The target is a phage tail fiber protein from Elioraea sp.: MASNLTTAGATFAMAALAGTYWLGLGTGQNPAGLVGEASTSGTGYARVPVIVTPSGPVGTNDSAATFTGFTVTQGAFTHGGLFTAQTGGECRWVGSLNAAVNIQAGVPITIQPGDLDVEVEVTA

The starting binder is an antibody Fv: VH: QVQLQQSGPELVKPGASVKISCKASGYPFTNYPMNWVKQRPGQGLEWIGRIDPGSGNTNYSEKFKGKATLTADKSSSTAYMHLSSLTSVDSAVYFCARISGFSFFPGSLSYWGQGTSVTVSS VL: DILLTQSPAILSVSPGERVSLSCRASQSINVKLHWYQQRTNGSPRPLIKYASILLSGIPSRFSGSGSGTDFTLNINSVESEDIADYFCQQSYSTPLTFGAGTKLELK

Modelled complex:
Amino acid sequence: MASNLTTAGATFAMAALAGTYWLGLGTGQNPAGLVGEASTSGTGYARVPVIVTPSGPVGTNDSAATFTGFTVTQGAFTHGGLFTAQTGGECRWVGSLNAAVNIQAGVPITIQPGDLDVEVEVTA
Amino acid sequence: QVQLQQSGPELVKPGASVKISCKASGYPFTNYPMNWVKQRPGQGLEWIGRIDPGSGNTNYSEKFKGKATLTADKSSSTAYMHLSSLTSVDSAVYFCARISGFSFFPGSLSYWGQGTSVTVSS
Amino acid sequence: DILLTQSPAILSVSPGERVSLSCRASQSINVKLHWYQQRTNGSPRPLIKYASILLSGIPSRFSGSGSGTDFTLNINSVESEDIADYFCQQSYSTPLTFGAGTKLELK
């Protein structure tokens, strides 16, 4: 018999987890977090700050977040991770993105308000 | 600012084909799937399918396999839907719509084109 | 395919009234339910994503609630510009599906 998180429980958890994170891009995930993160060495890629604002069991960004400064093209990235720091830290959310994200030299990527959504899953 | 500009109205005969365009601007075209939706008068909305413009990968509703073909041209930031062997049931308004993008689960349709009316008349 | 059933089909109201529109899913879709407004001859306008998240630029008189199979869109005090069709859409699984809509009209 499994225990299950209710909507109220997920809402409480999301409120506790919400806040400022650093968004990274990668090619996979495992229980420890983001796998295959984009290279930072000589590339202009760095994780970008994002504020996760809670609404019920879902968190979303209510302001834009922007990757800038890319100097090389890196391949398609299929996963995102939200970290507690720009480098290192803990990955607190990881998952596959709705679409592959391509890093192209000289081309910024802007995450518009409402484009980044995370959840505490409700299973009951 | 995200904009999706669709091609103009089509009036065609049964058995013909049409190709509808959706030109995207204001965002990096290859980073967001493009969806297509059909609306017949009084019939509500039907999802046709989506295309990932970066890879060319497509996913179709079973009802529209063999009817619709989705393509994208990265150089012009334009998505296309080709509809074949048209009959009266294909008369509808067709929308392109972009998802929210960076969601960790299938997203809402955040930006919509103005629609393209296709009328099939004998 | 996940069926979304909206009720009522037509809702007649006076300005200033509070209204509630229902959307029921044929299976649990967690919170993956989105609401749209469509005025005559217009494109769908996103109102609410993930059951309860109000999109930028949407008036605060709109709100949403629900999870699992039962969802509600509320308009706290209807204004004349709110006269439109309203429909729900699920993103839990493909094919994406839409409700048949609720037509909101003036008495």

The site is mostly beta strands and loops. It offers a hydrophobic patch around target Leu97, Val101, Ile111 and Leu116, accessible backbone, and an acidic row of Asp115, Asp117 and Glu119. The binder lays its CDR-H3 loop across this surface, while heavy-chain Arg98 and light-chain Lys49 and Lys32 form salt bridges to the acids. Residues are numbered sequentially along each chain. All structures and outcomes here are a model's predictions, and none has been verified by experiment.

Round 1. Should the binder carry light-chain Tyr50Ile, its predicted affinity holds about steady. Isoleucine rests against target Val58 and Asp117 just as tyrosine does, which suggests that this CDR-L2 contact does not require a ring. The baseline, meaning the best design so far, keeps its tyrosine.

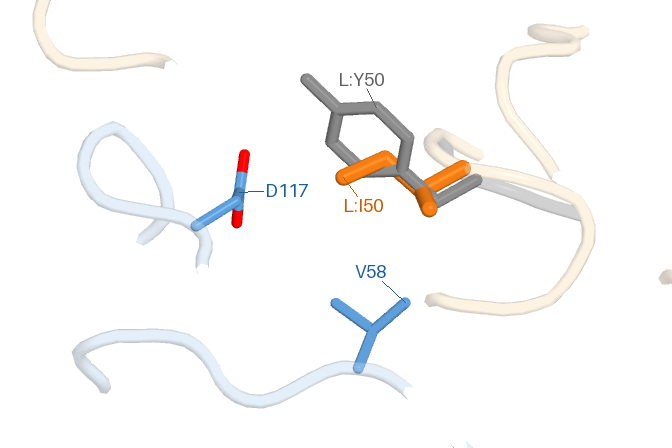
Light-chain Tyr50Ile beside target Val58 and Asp117, with the old side chain gray, the new one orange and target residues blue. Throughout, dashed lines are the polar contacts of just the one model drawn; some don't hold up in repeat predictions, and the text doesn't count them.

Round 2. Under heavy-chain Pro28Asn, the modelled interaction is strongly favoured, and this becomes the baseline. Neither residue makes a lasting target contact from this CDR-H1 position. Elsewhere, heavy-chain Tyr32 gains a hydrogen bond to target Asp115, heavy-chain Ser103 gains one to the target Asp117 backbone, and heavy-chain Phe104 reaches target Trp93. Removing a rigid proline may let the loops settle better.

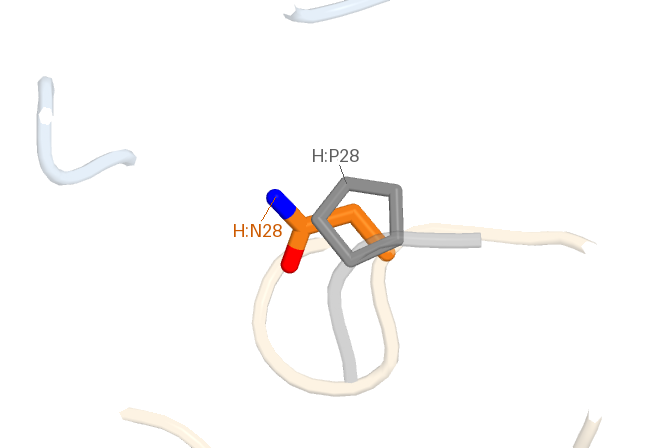
Heavy-chain Pro28Asn, with no target residue near enough to draw.

Round 3. Carrying heavy-chain Asn31Tyr, the design is predicted to bind more weakly than the baseline. Tyrosine keeps the contact with target Val101, adds Ile109 and hydrogen bonds to the Asn102 backbone. Losses elsewhere may outweigh this: heavy-chain Pro33 leaves target Ala99, heavy-chain Phe104 leaves target Leu97, and heavy-chain Ser103 gives up its newly gained bond.

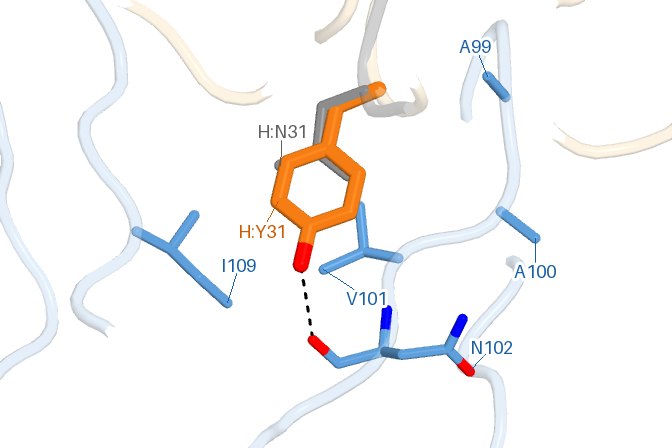
Heavy-chain Asn31Tyr with target Val101, Asn102 and Ile109.

Round 4. With light-chain Tyr50Asn, the predicted hold on the target loosens. The small polar side chain trades packing on target Val58 and Asp117 for a hydrogen bond to the Gly114 backbone. The pose shifts, and heavy-chain Arg98 loses its salt bridge to target Asp115. Since isoleucine is tolerated here, nonpolar bulk seems to be what matters.

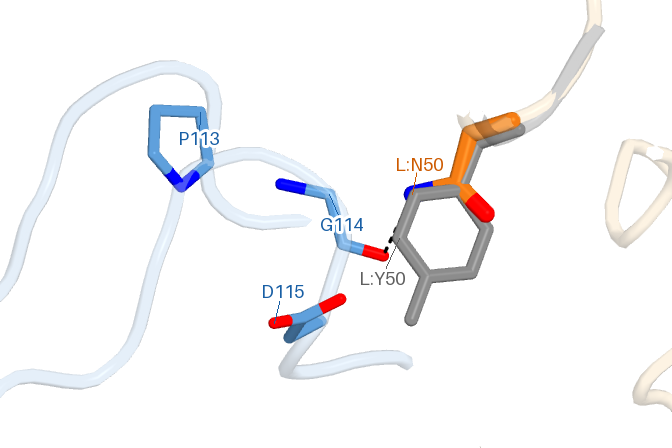
Light-chain Tyr50Asn near target Pro113, Gly114 and Asp115, with the old binder laid onto the new pose.

Round 5. Should the binder carry heavy-chain Phe102Trp + Ser103Asn, its affinity is expected to fall. Tryptophan loses target Ile109 but reaches further across the hydrophobic patch, to Leu23 and Leu25. Asparagine still touches target Asp117 but lacks serine's hydrogen bonds, and heavy-chain Phe104 loses its backbone pairing with that aspartate. The extra packing may not repay those bonds, though the two mutations cannot be judged separately.

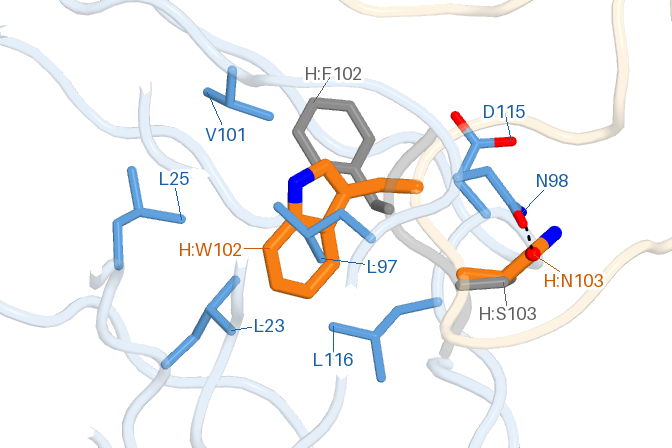
Heavy-chain Phe102Trp + Ser103Asn with target Leu23, Leu25, Leu97 and Asp115.

Round 6. Under heavy-chain Asp52Met, the computed interaction is strongly disfavoured. This CDR-H2 aspartate sits against target Ala99 and hydrogen bonds to the Ala100 backbone, whereas methionine only grazes target Asn98 and Ala99. Exposed backbone probably suits a short hydrogen-bond acceptor better than a long, greasy side chain.

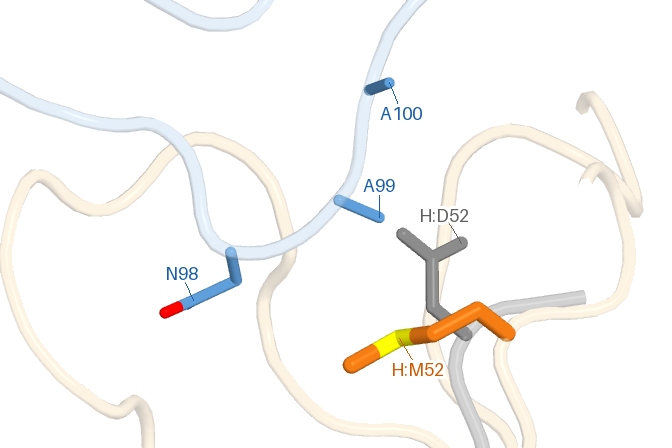
Heavy-chain Asp52Met beside target Asn98, Ala99 and Ala100.

Round 7. Carrying heavy-chain Ser103Tyr, the design is a weaker predicted binder than the baseline. Serine hydrogen bonds to target Asp115 and Asp117. Tyrosine instead bonds to the backbone of target Gly80 and Gly81 and lies against Leu82 and Leu97. Heavy-chain Phe104 loses target Gly80 and Trp93, so the neighbouring rings may be competing for space.

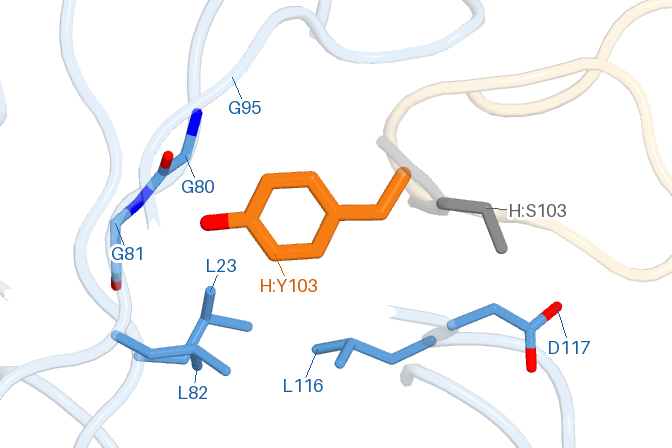
Heavy-chain Ser103Tyr with target Gly80, Gly81, Leu82 and Asp117.

Round 8. With heavy-chain Asn31Tyr + Ile99Glu, the predicted hold tightens greatly, and both mutations join the baseline. Tyrosine again adds target Ile109 and the Asn102 backbone, while glutamate only brushes target Asn98, where isoleucine was packed. Heavy-chain Ser100 gains hydrogen bonds to target Gly114 and Asp115, and light-chain Ser52 gains one to target Ser55, although the hydrogen bonds gained in round 2 disappear.

Tyrosine alone fared worse in round 3, so glutamate makes the difference in this pairing, perhaps by letting CDR-H3 reseat. Whether it would help without the tyrosine is untested.

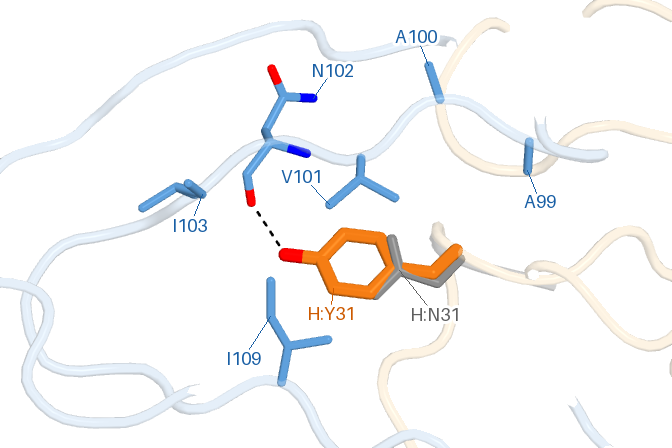
Heavy-chain Asn31Tyr among target Val101, Asn102, Ile103 and Ile109.

Round 9. Should the binder carry heavy-chain Thr30Lys + Ser100Thr, its predicted affinity falls sharply. Lysine turns a marginal contact position into a hydrogen bond with target Gln104. The new threonine stays against target Asp115 but loses serine's bonds to that residue and the Gly114 backbone. Its extra methyl group may misalign the hydroxyl, though the lysine could also contribute.

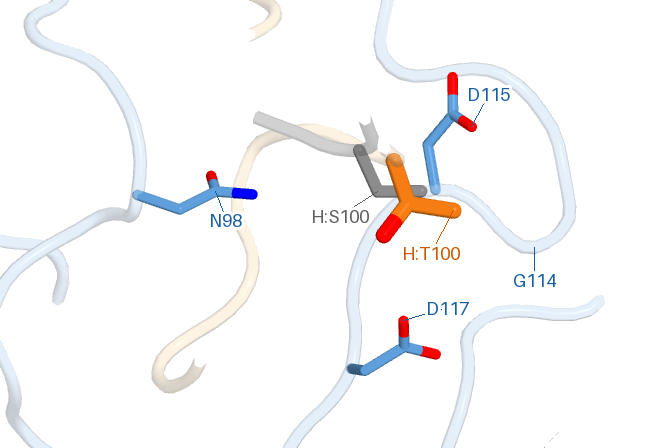
Heavy-chain Ser100Thr with target Asn98, Gly114 and Asp115.

Round 10. Under heavy-chain Asn28Leu + light-chain Ser28Phe, the modelled interaction is heavily disfavoured. In the current baseline, heavy-chain Asn28 hydrogen bonds to the backbone of target Pro108 and Thr110. Leucine's side chain cannot, and leans on target Ile109 instead. Phenylalanine finds target Val122 and Ala124, where serine had no stable contact, while heavy-chain Ser100 loses its bonds to target Gly114 and Asp115. Overall, this looks like a poor trade of hydrogen bonds for packing.

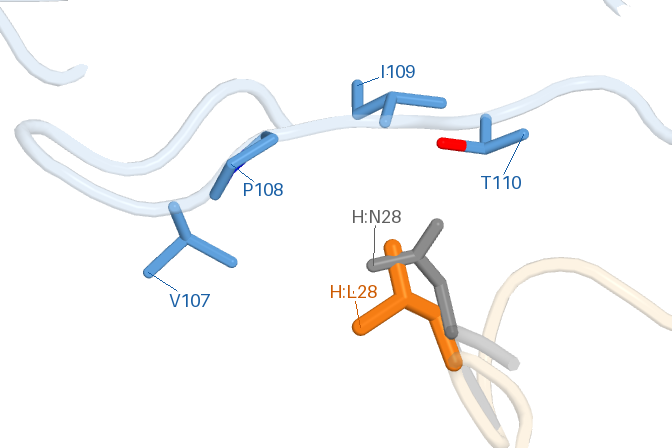
Heavy-chain Asn28Leu beside target Pro108, Ile109 and Thr110.

Round 11. Carrying heavy-chain Tyr31Asn + Phe105Tyr, the design is expected to bind far more weakly than the baseline. The return to asparagine gives up target Ile109. Phenylalanine covers target Val58, Asp117, Val118 and Glu119, but the new tyrosine keeps only Glu119 and loses a backbone bond to target Asn98. Its hydroxyl may be hard to accommodate, but either mutation could drive the drop.

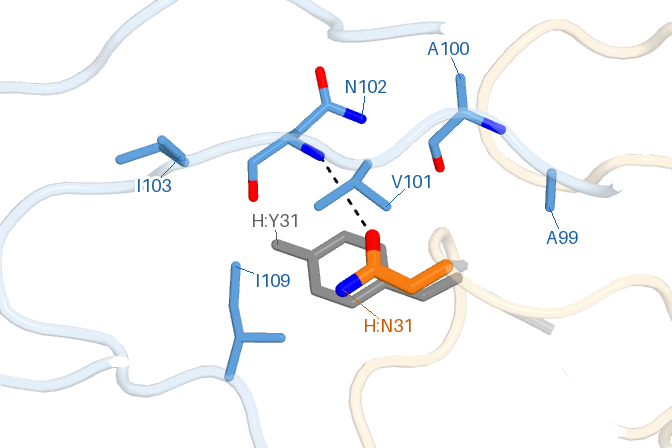
Heavy-chain Tyr31Asn with target Val101, Asn102 and Ile109.

Round 12. With heavy-chain Phe105Pro + light-chain Asn30Gly, the computed hold loosens greatly. Proline gives up the ring's broad packing and, having no backbone NH to donate, touches target Asn98 without the former hydrogen bond. Glycine loses asparagine's bond to the target Val122 backbone. Both losses plausibly matter.

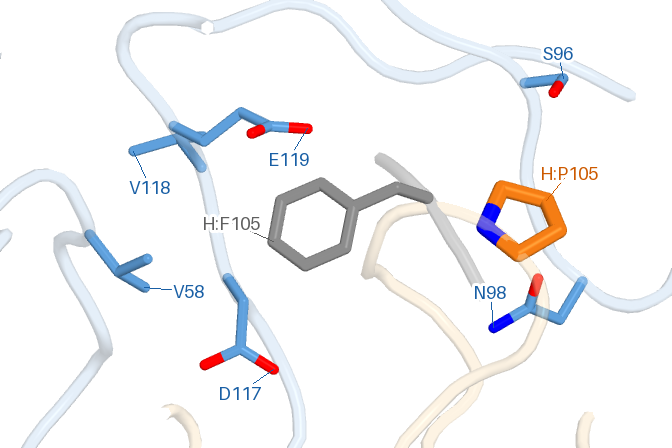
Heavy-chain Phe105Pro with target Val58, Asn98, Val118 and Glu119.

Round 13. Should the binder carry heavy-chain Tyr32Val, its predicted affinity drops steeply. Tyrosine lies against target Asp115 and hydrogen bonds to the Thr110 backbone, while the shorter valine merely skims target Ala99. Heavy-chain Gly101 and Phe102 also lose backbone pairings with the target, suggesting that this ring helps position CDR-H3.

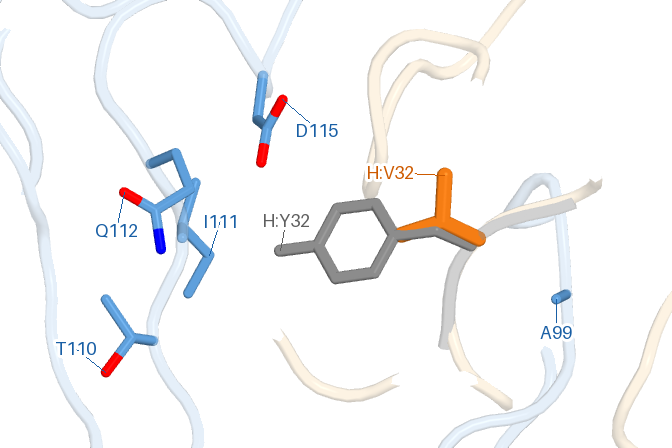
Heavy-chain Tyr32Val near target Ala99, Thr110 and Asp115.

Round 14. Under heavy-chain Phe102Tyr, binding is predicted to be strongly disfavoured. The ring still meets target Leu97, Val101, Ile111 and Leu116, but the backbone pairing with target Asp115 goes, as do the bonds from heavy-chain Ser100 to target Gly114 and Asp115. Burying a hydroxyl among nonpolar side chains is probably costly and may displace the loop.

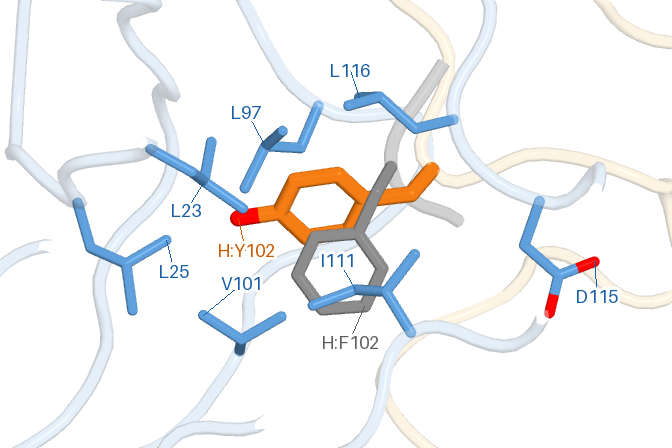
Heavy-chain Phe102Tyr among target Leu97, Val101, Ile111 and Leu116.

Round 15. Carrying heavy-chain Phe102Lys, the design is a far weaker predicted binder than the baseline. The complex cannot be placed reliably, so the new contacts are unknown. A likely cause is that a charged side chain replaces a ring seated in the hydrophobic patch.

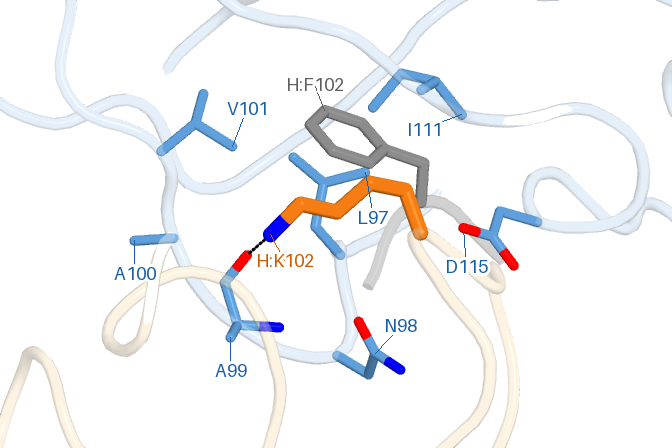
Heavy-chain Phe102Lys with target Leu97, Val101, Ile111 and Asp115.

Round 16. With heavy-chain Ser100His + Phe104Ser, the modelled hold loosens greatly. Histidine bonds to target Asp117 in place of Gly114 and Asp115. The phenylalanine spans a broad surface including target Gly80, Leu82, Trp93, Leu97 and Val118, whereas its serine replacement hardly reaches Gly95 and Ser96 and loses the backbone pairing with Asp117. Vacating that surface is probably expensive, though the effect is not isolated.

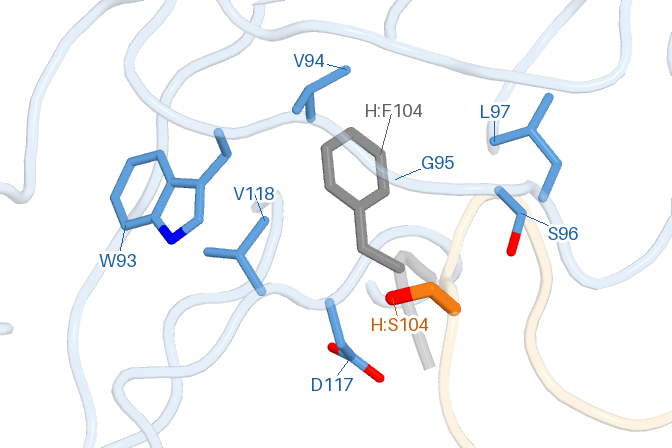
Heavy-chain Phe104Ser with target Trp93, Gly95, Leu97 and Val118.

The best design is the round 8 baseline, heavy-chain Pro28Asn + Asn31Tyr + Ile99Glu. Its interface is confidently modelled, and it is predicted to bind far better than the start.

Its sequence is: VH: QVQLQQSGPELVKPGASVKISCKASGYNFTYYPMNWVKQRPGQGLEWIGRIDPGSGNTNYSEKFKGKATLTADKSSSTAYMHLSSLTSVDSAVYFCARESGFSFFPGSLSYWGQGTSVTVSS VL: DILLTQSPAILSVSPGERVSLSCRASQSINVKLHWYQQRTNGSPRPLIKYASILLSGIPSRFSGSGSGTDFTLNINSVESEDIADYFCQQSYSTPLTFGAGTKLELK

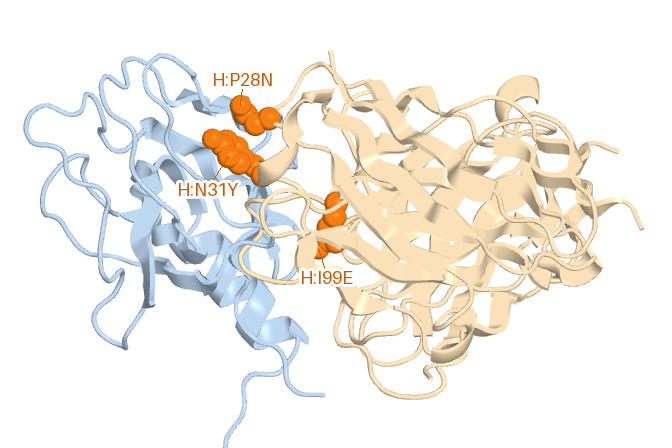
The whole final complex, with the target pale blue, the binder pale orange and side chains that differ from the start as orange spheres.

The predictions favour a CDR-H3 that combines nonpolar rings with backbone hydrogen bonds. Heavy-chain Phe102 covers the patch around target Ile111, heavy-chain Phe104 the surface around target Trp93, and heavy-chain Phe105 the area around target Val58 and Val118. Small serines at heavy-chain 100 and 103 bond to target Asp115 and Asp117, and basic residues on both binder chains meet the acidic row.

Around that core, the preferred heavy chain has Asn28, Tyr32 and Asp52, all able to hydrogen bond to target backbone, and pairs Tyr31 with Glu99. Light-chain 50 appears to need a bulky packing residue, either tyrosine or isoleucine.

The predictions argue against a hydroxyl or positive charge at heavy-chain 102, and against enlarging the loop's serines or replacing its other rings, though much of that evidence comes from paired mutations. Above all, they discourage adding local packing at the expense of the surrounding hydrogen bonds.